Target, a DUF192 domain-containing protein from Bacillus: MKLLNTANGIVVAERITNAHSFFSRLKGLMFTRAFPAGSALHIQPCRSIHTFFMNYAIDVVFVDSHFEVVAVLENMQPKRVSKVYSEAASAIELPAGTIERTGINPGMILTRIRRGGNDL

Starting binder, a nanobody (VHH): QVQLVESGGGLVQAGDSLRLACAASGITLSNLAVGWFRQAPGKEREYIARILMVSGNPYYADSVKGRYTISRDNAKNTAYLQMNSLKPEDTANYYCAADREGYFSRRAQYLDYWGQGTQVTVSS

Modelled complex:
């Protein structure tokens, strides 16, 4: 699954994976030196993110049930807690700098698409 | 004490231009995003534009795209909103806002710092 910004057609991530447990999220991120390039982590349900166990900054996008962007958190540092975004259904964690590079802003709609499945 | 102050509003004719400014004191904007919002009488507050102060990267809502230009001057700790081809439906109180952590949401309740607003009135 790729993550696409439908407002401008830019690929936000080449691979988006789901996490439904706090431990899954921590294992995937906590013991690495950096967030994997081209990757996104989708955490559902989620209305707030913390970075207490992180060693590097990340970008975070909160989306509603329609994948409409509720809030953008650029360069969220380790040892921080976000506000609770009551309209959010889920959160998408991204490498730091992705929001600026891909032009994500509140009110835009993101979508998940199959990688190469529709091409052949 | 953190303060955002909007200026540059007024009464103008349809087709005219105005330039709004959002000046900050007590906080440095250069690592933040500054959003512009407007509220017409009897309507909910509308998110219209955002600028990333470090890069100058802008965003515009569809209702103002092509007519408004957002910019900044980090040396003056100020963001600007140039409004061209004004229409009567642009009549509103205009606010700037920011989050203390530099995050951004179009929902007013998630932004920590707000100006008092500057009125723009566009007559036909």
């Amino acid at each position: 699954m790729k993550l696409l910004n439908t407002a401008n057609g830019i690929v936000v991530a080449e691979r988006i994976t789901n996490a439904h447990s706090f431990f899954s999220r921590l294992k995937g991120l906590m013991f690495t030196r950096a967030f994997p390039a081209g990757s996104a982590l989708h955490i559902q349900p989620c209305r707030s993110i913390h970075t207490f166990f992180m060693n590097y900054a990340i970008d975070v996008v909160f989306v509603d049930s329609h994948f409409e962007v509720v809030a953008v958190l650029e360069n969220m540092q380790p040892k921080r807690v976000s506000k609770v975004y009551s309209e959010a259904a889920s959160a998408i964690e991204l490498p730091a700098g992705t929001i600026e590079r891909t032009g994500i802003n509140p009110g835009m709609i993101l979508t998940r698409i199959r990688r190469g499945g529709n091409d052949l | 004490q953190v303060q955002l102050v909007e200026s540059g509003g007024g009464l103008v004719q349809a087709g005219d231009s105005l330039r709004l400014a959002c000046a900050a004191s007590g906080i440095t904007l250069s690592n933040l995003a500054v959003g512009w919002f407007r509220q017409a009488p009897g309507k909910e507050r509308e998110y219209i534009a955002r600028i990333l102060m470090v890069s100058g990267n802008p965003y515009y809502a569809d209702s103002v795209k092509g007519r408004y230009t957002i910019s900044r001057d980090n040396a003056k700790n100020t963001a600007y909103l140039q409004m061209n081809s004004l229409k009567p439906e642009d009549t509103a109180n205009y606010y700037c806002a920011a989050d203390r952590e530099g995050y951004f949401s179009r929902r007013a309740q998630y932004l920590d710092y707000w100006g008092q607003g500057t009125q723009v009135t566009v007559s036909s």

The site comprised the target's strand residues Val70 to Leu73, loop residues Glu74, Met76 and Lys83 to Glu87, and a patch from helical Glu100 to Met108. The binder met it mainly through CDR3, with CDR2 and framework Tyr47 alongside. Numbering is sequential along each chain rather than by an antibody scheme.

All structures were modelled, and each effect came from comparing predictions, not measurements. Every variant was compared with the parent sequence, the best design up to that point.

## Tyr110Trp

Tyr110Trp in the binder was expected to lower affinity for the target sharply. In CDR3, Tyr110 had packed against the target's Tyr85 and Glu87 and hydrogen-bonded to Lys83, Ser86 and Glu87. The tryptophan variant could not be placed reliably, perhaps because the larger ring, lacking a hydroxyl, fitted this loop poorly.

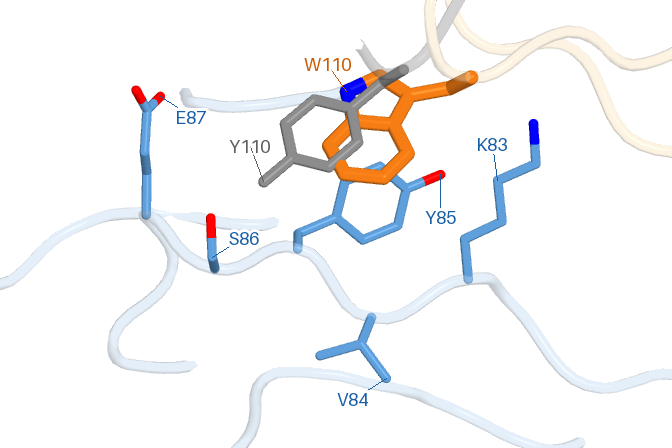
Tyr110Trp beside target Lys83 to Glu87, with the old side chain gray, the new one orange and target residues blue. Here and below, any dashes link polar atoms that lie close in one sampled model; some don't hold up in repeat predictions, and the text doesn't count them.

## Glu101Asp

For this binder, Glu101Asp was predicted to help binding. Glu101 in CDR3 had only grazed the target's Arg80, and the shorter aspartate kept the charge but made no lasting contact. The contacts did not explain the gain. This variant became the parent sequence.

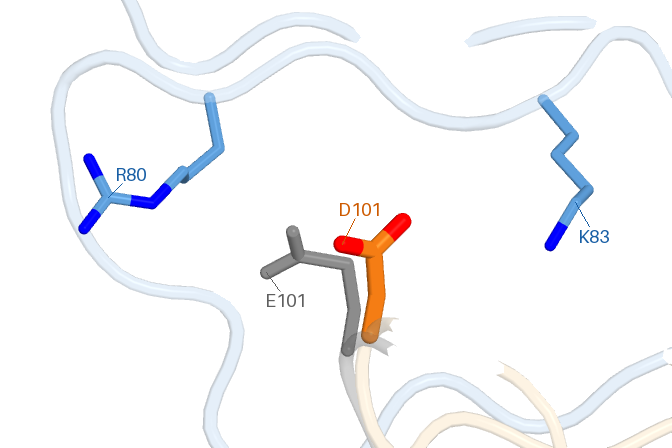
Glu101Asp with target Arg80 and Lys83.

## Gln109Asn

For the binder in complex with the target, Gln109Asn was modelled as an affinity-reducing change. Gln109 in CDR3 had hydrogen-bonded to the target's Glu87, whereas asparagine found no stable partner. Its amide, one methylene closer to the backbone, probably fell short.

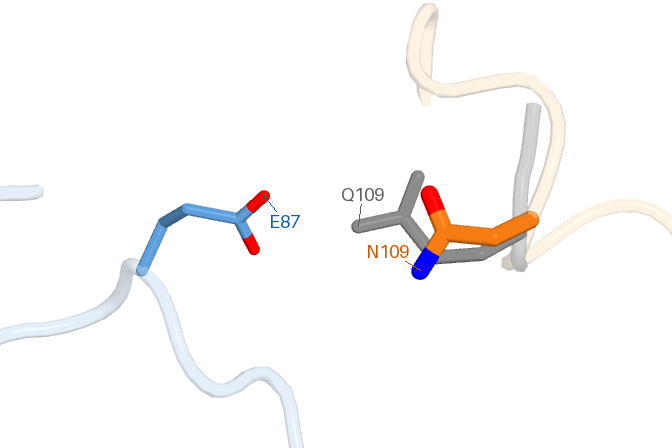
Gln109Asn with target Glu87.

## Arg50Leu

Arg50Leu was expected to lower affinity considerably. Arg50 in CDR2 had formed a salt bridge with the target's Glu74, which leucine cannot do, and the variant gave no dependable model of the complex. A hydrophobic side chain was probably a poor neighbor for that carboxylate.

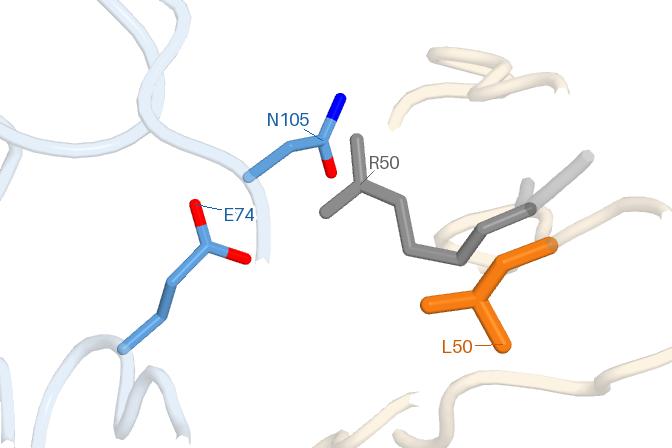
Arg50Leu with target Glu74 and Asn105.

## Arg106Ser + Ala108Thr

Arg106Ser + Ala108Thr, both in CDR3, was predicted to help binding. Arg106 had formed a salt bridge with the target's Glu68 and rested on Pro106 and Gly107, while serine only brushed the target's Val70 and Pro106. Binder position 108 made no sustained contact before or after.

The salt bridge was thus dispensable in this combination, but the contacts left the gain unexplained, and neither substitution could be credited alone. Both joined Glu101Asp in the parent sequence.

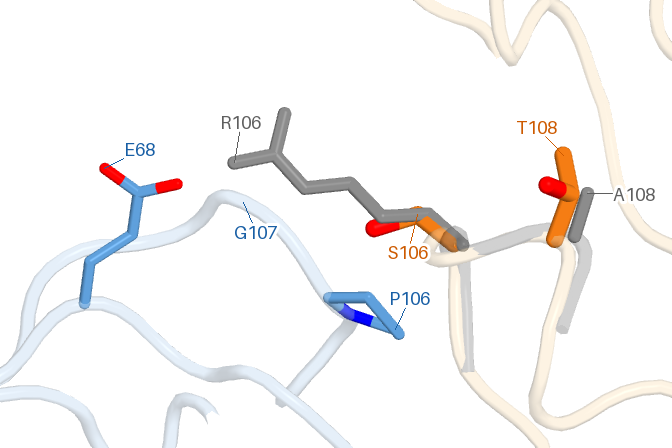
Arg106Ser + Ala108Thr with target Glu68, Pro106 and Gly107.

## Tyr103Phe

Tyr103Phe was computed to be an affinity-reducing change. Like the CDR3 tyrosine it replaced, phenylalanine lay against the target's Leu73 and Met76, and it also reached Ser82. Further contacts appeared, including a salt bridge from binder Arg107 to target Asp64. The missing hydroxyl seemed to matter, although the contacts did not show why.

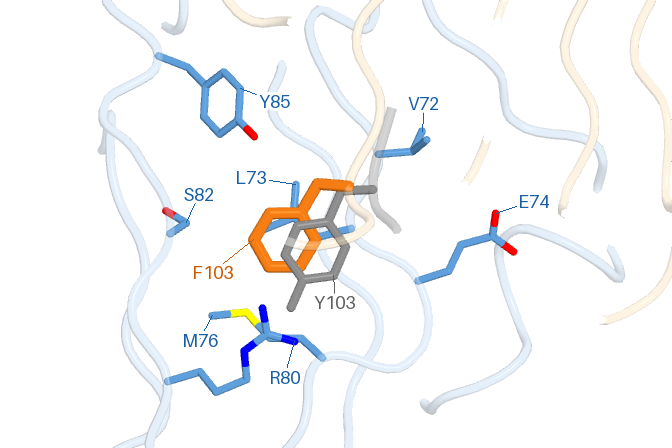
Tyr103Phe with target residues including Leu73, Met76 and Ser82.

## Asn31Thr

Asn31Thr was expected to leave affinity essentially intact. Neither side chain at this CDR1 position engaged the target steadily, which probably explained the tolerance. Binder Asn57 gained packing and a hydrogen bond with target Glu100, without a clear benefit, and the parent sequence was retained.

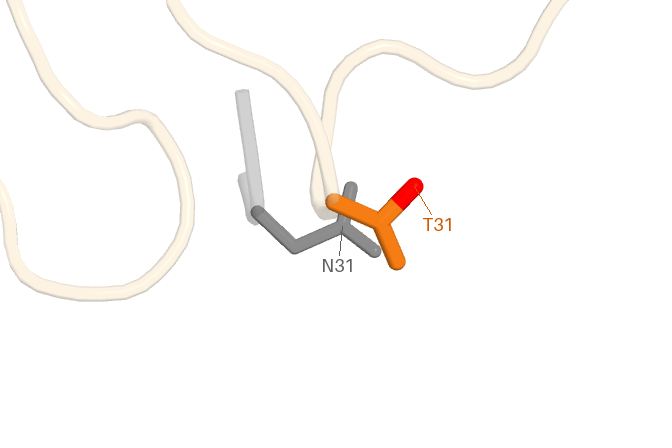
Asn31Thr, with no target residue near enough to draw.

## Phe104Tyr + Ser106Thr

For this binder, Phe104Tyr + Ser106Thr was predicted to hinder binding severely. Tyrosine kept Phe104's backbone hydrogen bond to the target's Val72 and its packing on Pro106, and added contacts including a hydrogen bond to Glu74. Threonine also pressed against the target's Pro106.

Elsewhere, binder Tyr47 lost its bond to Asn105, which Arg50 now engaged, and binder Tyr103 and Tyr110 lost packing on Met76 and Glu87, respectively. The added bulk may have shifted CDR3, though either substitution could have been responsible.

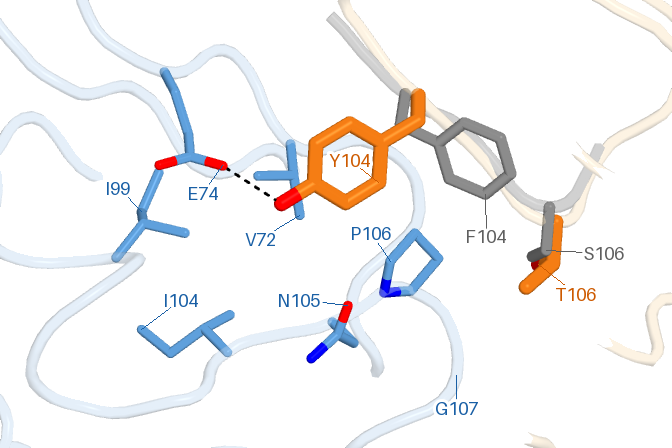
Phe104Tyr + Ser106Thr with target residues including Val72, Glu74 and Pro106.

## Tyr110Leu

Tyr110Leu was modelled as a strongly affinity-reducing change. Leucine still touched the target's Tyr85 but lost tyrosine's packing and hydrogen bonds with Lys83 and Glu87, along with the bonds to Ser86. New contacts elsewhere, such as a backbone bond from binder Gly102 to target Glu74, did not compensate. Hydrophobic packing alone appeared insufficient for this polar loop.

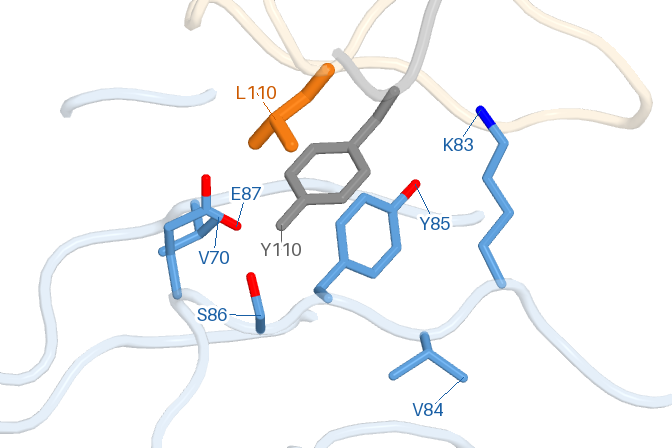
Tyr110Leu with target Val70 and Lys83 to Glu87.

## Asp99Tyr

Asp99Tyr was expected to lower affinity markedly. Asp99 in CDR3 had formed a salt bridge with the target's Lys83. Tyrosine instead lay along that lysine and hydrogen-bonded to Tyr85, apparently a poor exchange for a complementary charge.

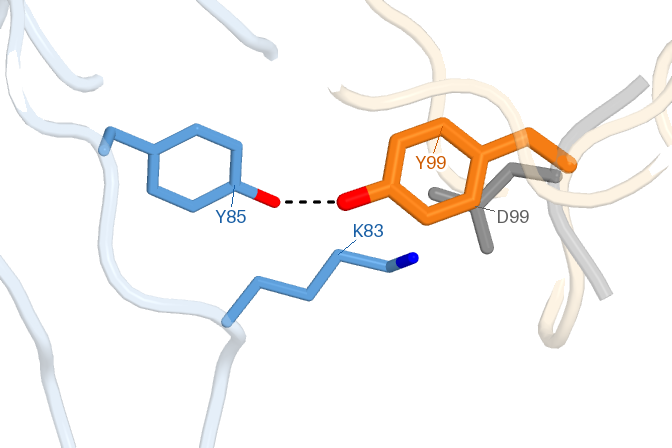
Asp99Tyr with target Lys83 and Tyr85.

## Phe104Glu + Ser105Ala

Phe104Glu + Ser105Ala was predicted to hinder binding greatly, and no reliable bound arrangement emerged. Phe104 and Ser105 had hydrogen-bonded to the target's backbone at Val72 and Val70 and packed on Pro106 and Ala71, respectively. Glutamate replaced a nonpolar ring with a charge near the target's Glu74, and alanine removed a hydroxyl. Either could have loosened CDR3's hold on the strand.

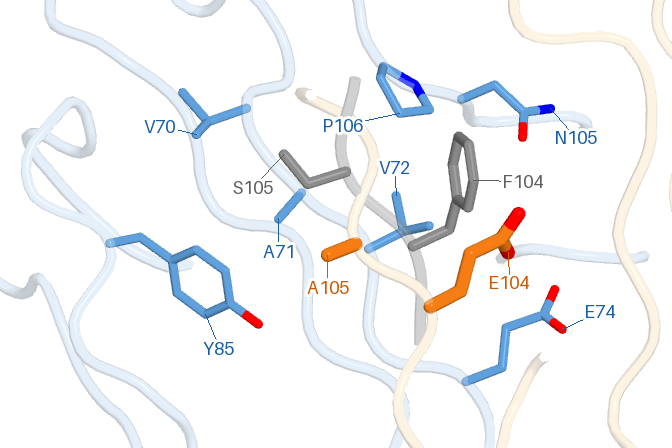
Phe104Glu + Ser105Ala with target residues including Val70, Ala71, Val72, Glu74 and Pro106.

## Asp112Trp

In the modelled complex, Asp112Trp was a strongly affinity-reducing change. Asp112 in CDR3 had shared the target's Lys83 with Asp99 through its own salt bridge, while tryptophan scarcely reached the lysine. As at position 99, an aromatic ring seemed unable to stand in for the acid.

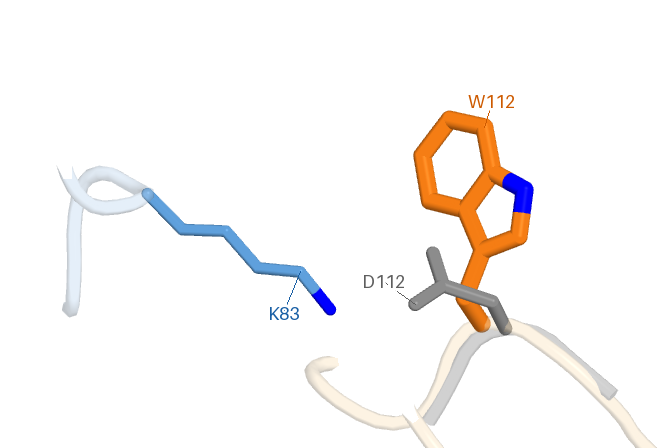
Asp112Trp with target Lys83.

## Tyr103Leu

Tyr103Leu was expected to lower affinity substantially. Leucine stayed on the target's Leu73 but left Met76 for Ser82, Lys83 and Tyr85. The surrounding contacts rearranged, and losses included binder Phe104's packing on Pro106, Tyr47's bond to Asn105 and a Tyr110 bond to Glu87. Given the milder penalty for phenylalanine, a flat ring here may have helped to seat CDR3.

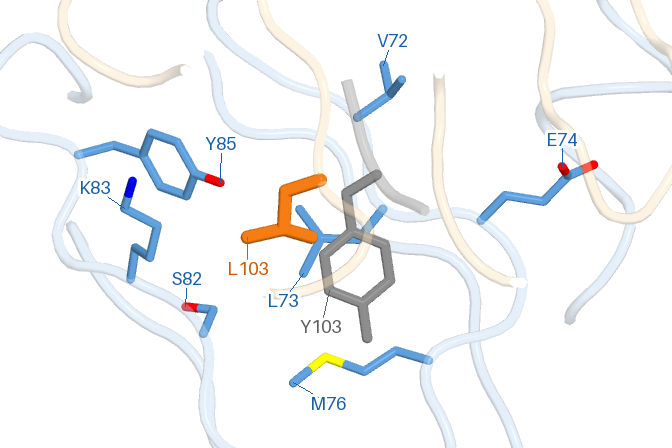
Tyr103Leu with target residues including Leu73, Met76, Ser82, Lys83 and Tyr85.

## Tyr59Ser + Tyr103Ile

For this binder, Tyr59Ser + Tyr103Ile was predicted to hinder binding badly, with no trustworthy placement on the target. Tyr59 in CDR2 had covered the target's Asn105 and Met108, and Tyr103 had covered Leu73 and Met76. Losing both rings probably removed too much packing, but their separate effects could not be resolved.

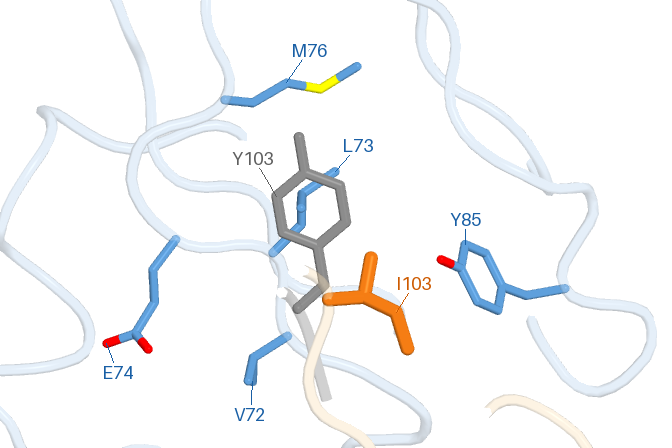
Tyr103Ile with target residues including Leu73 and Met76.

## Ser106Leu

Ser106Leu was computed to be a strongly affinity-reducing change. Leucine packed against the target's Pro106, which serine had only skimmed, and binder Arg50 gained a bond to Asn105. These contacts did not account for the loss. Branched side chains may sit poorly here, which would also fit the threonine variant and the tolerance of long, flexible arginine at the start.

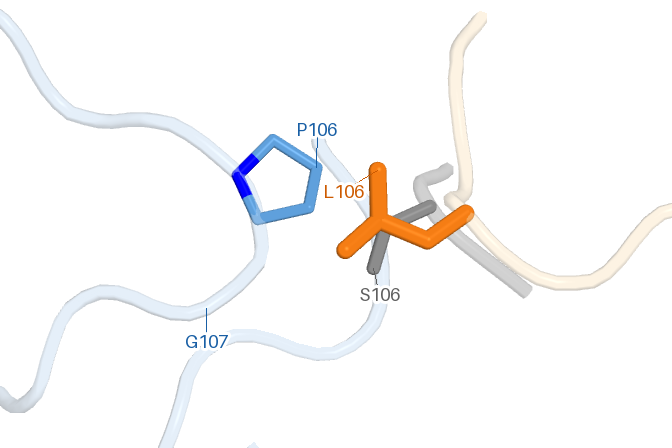
Ser106Leu with target Pro106 and Gly107.

## Tyr110Asn

Tyr110Asn was expected to lower affinity steeply. Asparagine kept hydrogen bonds to the target's Lys83 and Glu87 and still touched Tyr85, but lost the bonds to Ser86 and the packing on Lys83 and Glu87. A new backbone bond from binder Ser106 to target Val70 did not offset this. Together with tryptophan and leucine, this suggested that the position needed tyrosine's combination of ring size and hydroxyl.

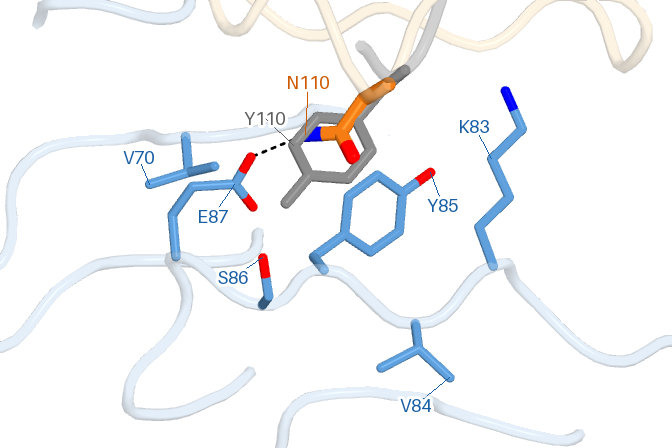
Tyr110Asn with target Val70 and Lys83 to Glu87.

## The resulting design and its site

The best design carried Glu101Asp + Arg106Ser + Ala108Thr. It was predicted to bind far better than the starting nanobody, and its interface was modelled with confidence.

Final binder: QVQLVESGGGLVQAGDSLRLACAASGITLSNLAVGWFRQAPGKEREYIARILMVSGNPYYADSVKGRYTISRDNAKNTAYLQMNSLKPEDTANYYCAADRDGYFSSRTQYLDYWGQGTQVTVSS

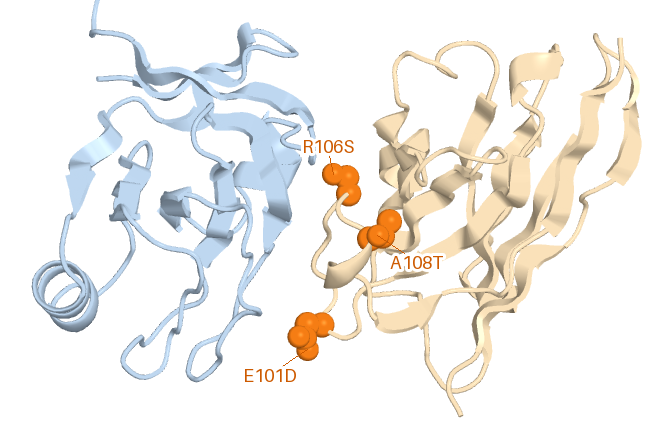
The final complex, with the target pale blue, the binder pale orange and the substituted side chains as orange spheres.

The predictions favored a CDR3 matched closely to the target's strand and the loop after it. On the binder, this meant tyrosine at 110 against target Lys83 to Glu87, tyrosine at 103 over Leu73 and Met76, aspartates at 99 and 112 facing Lys83, and glutamine at 109, long enough to reach Glu87.

Binder Phe104 and Ser105 held the strand, and Tyr59 covered Asn105 and Met108, though these were only tested in paired substitutions. Arginine was preferred to leucine at 50, even though its salt bridge to Glu74 was absent from the final model.

The predicted gains came at the margins, from aspartate at 101 and from serine at 106 together with threonine at 108. The models argued against replacing the interface tyrosines, trading charged partners for bulky neutral residues, or placing leucine at 106. Extra contacts alone were not a dependable sign of stronger predicted binding.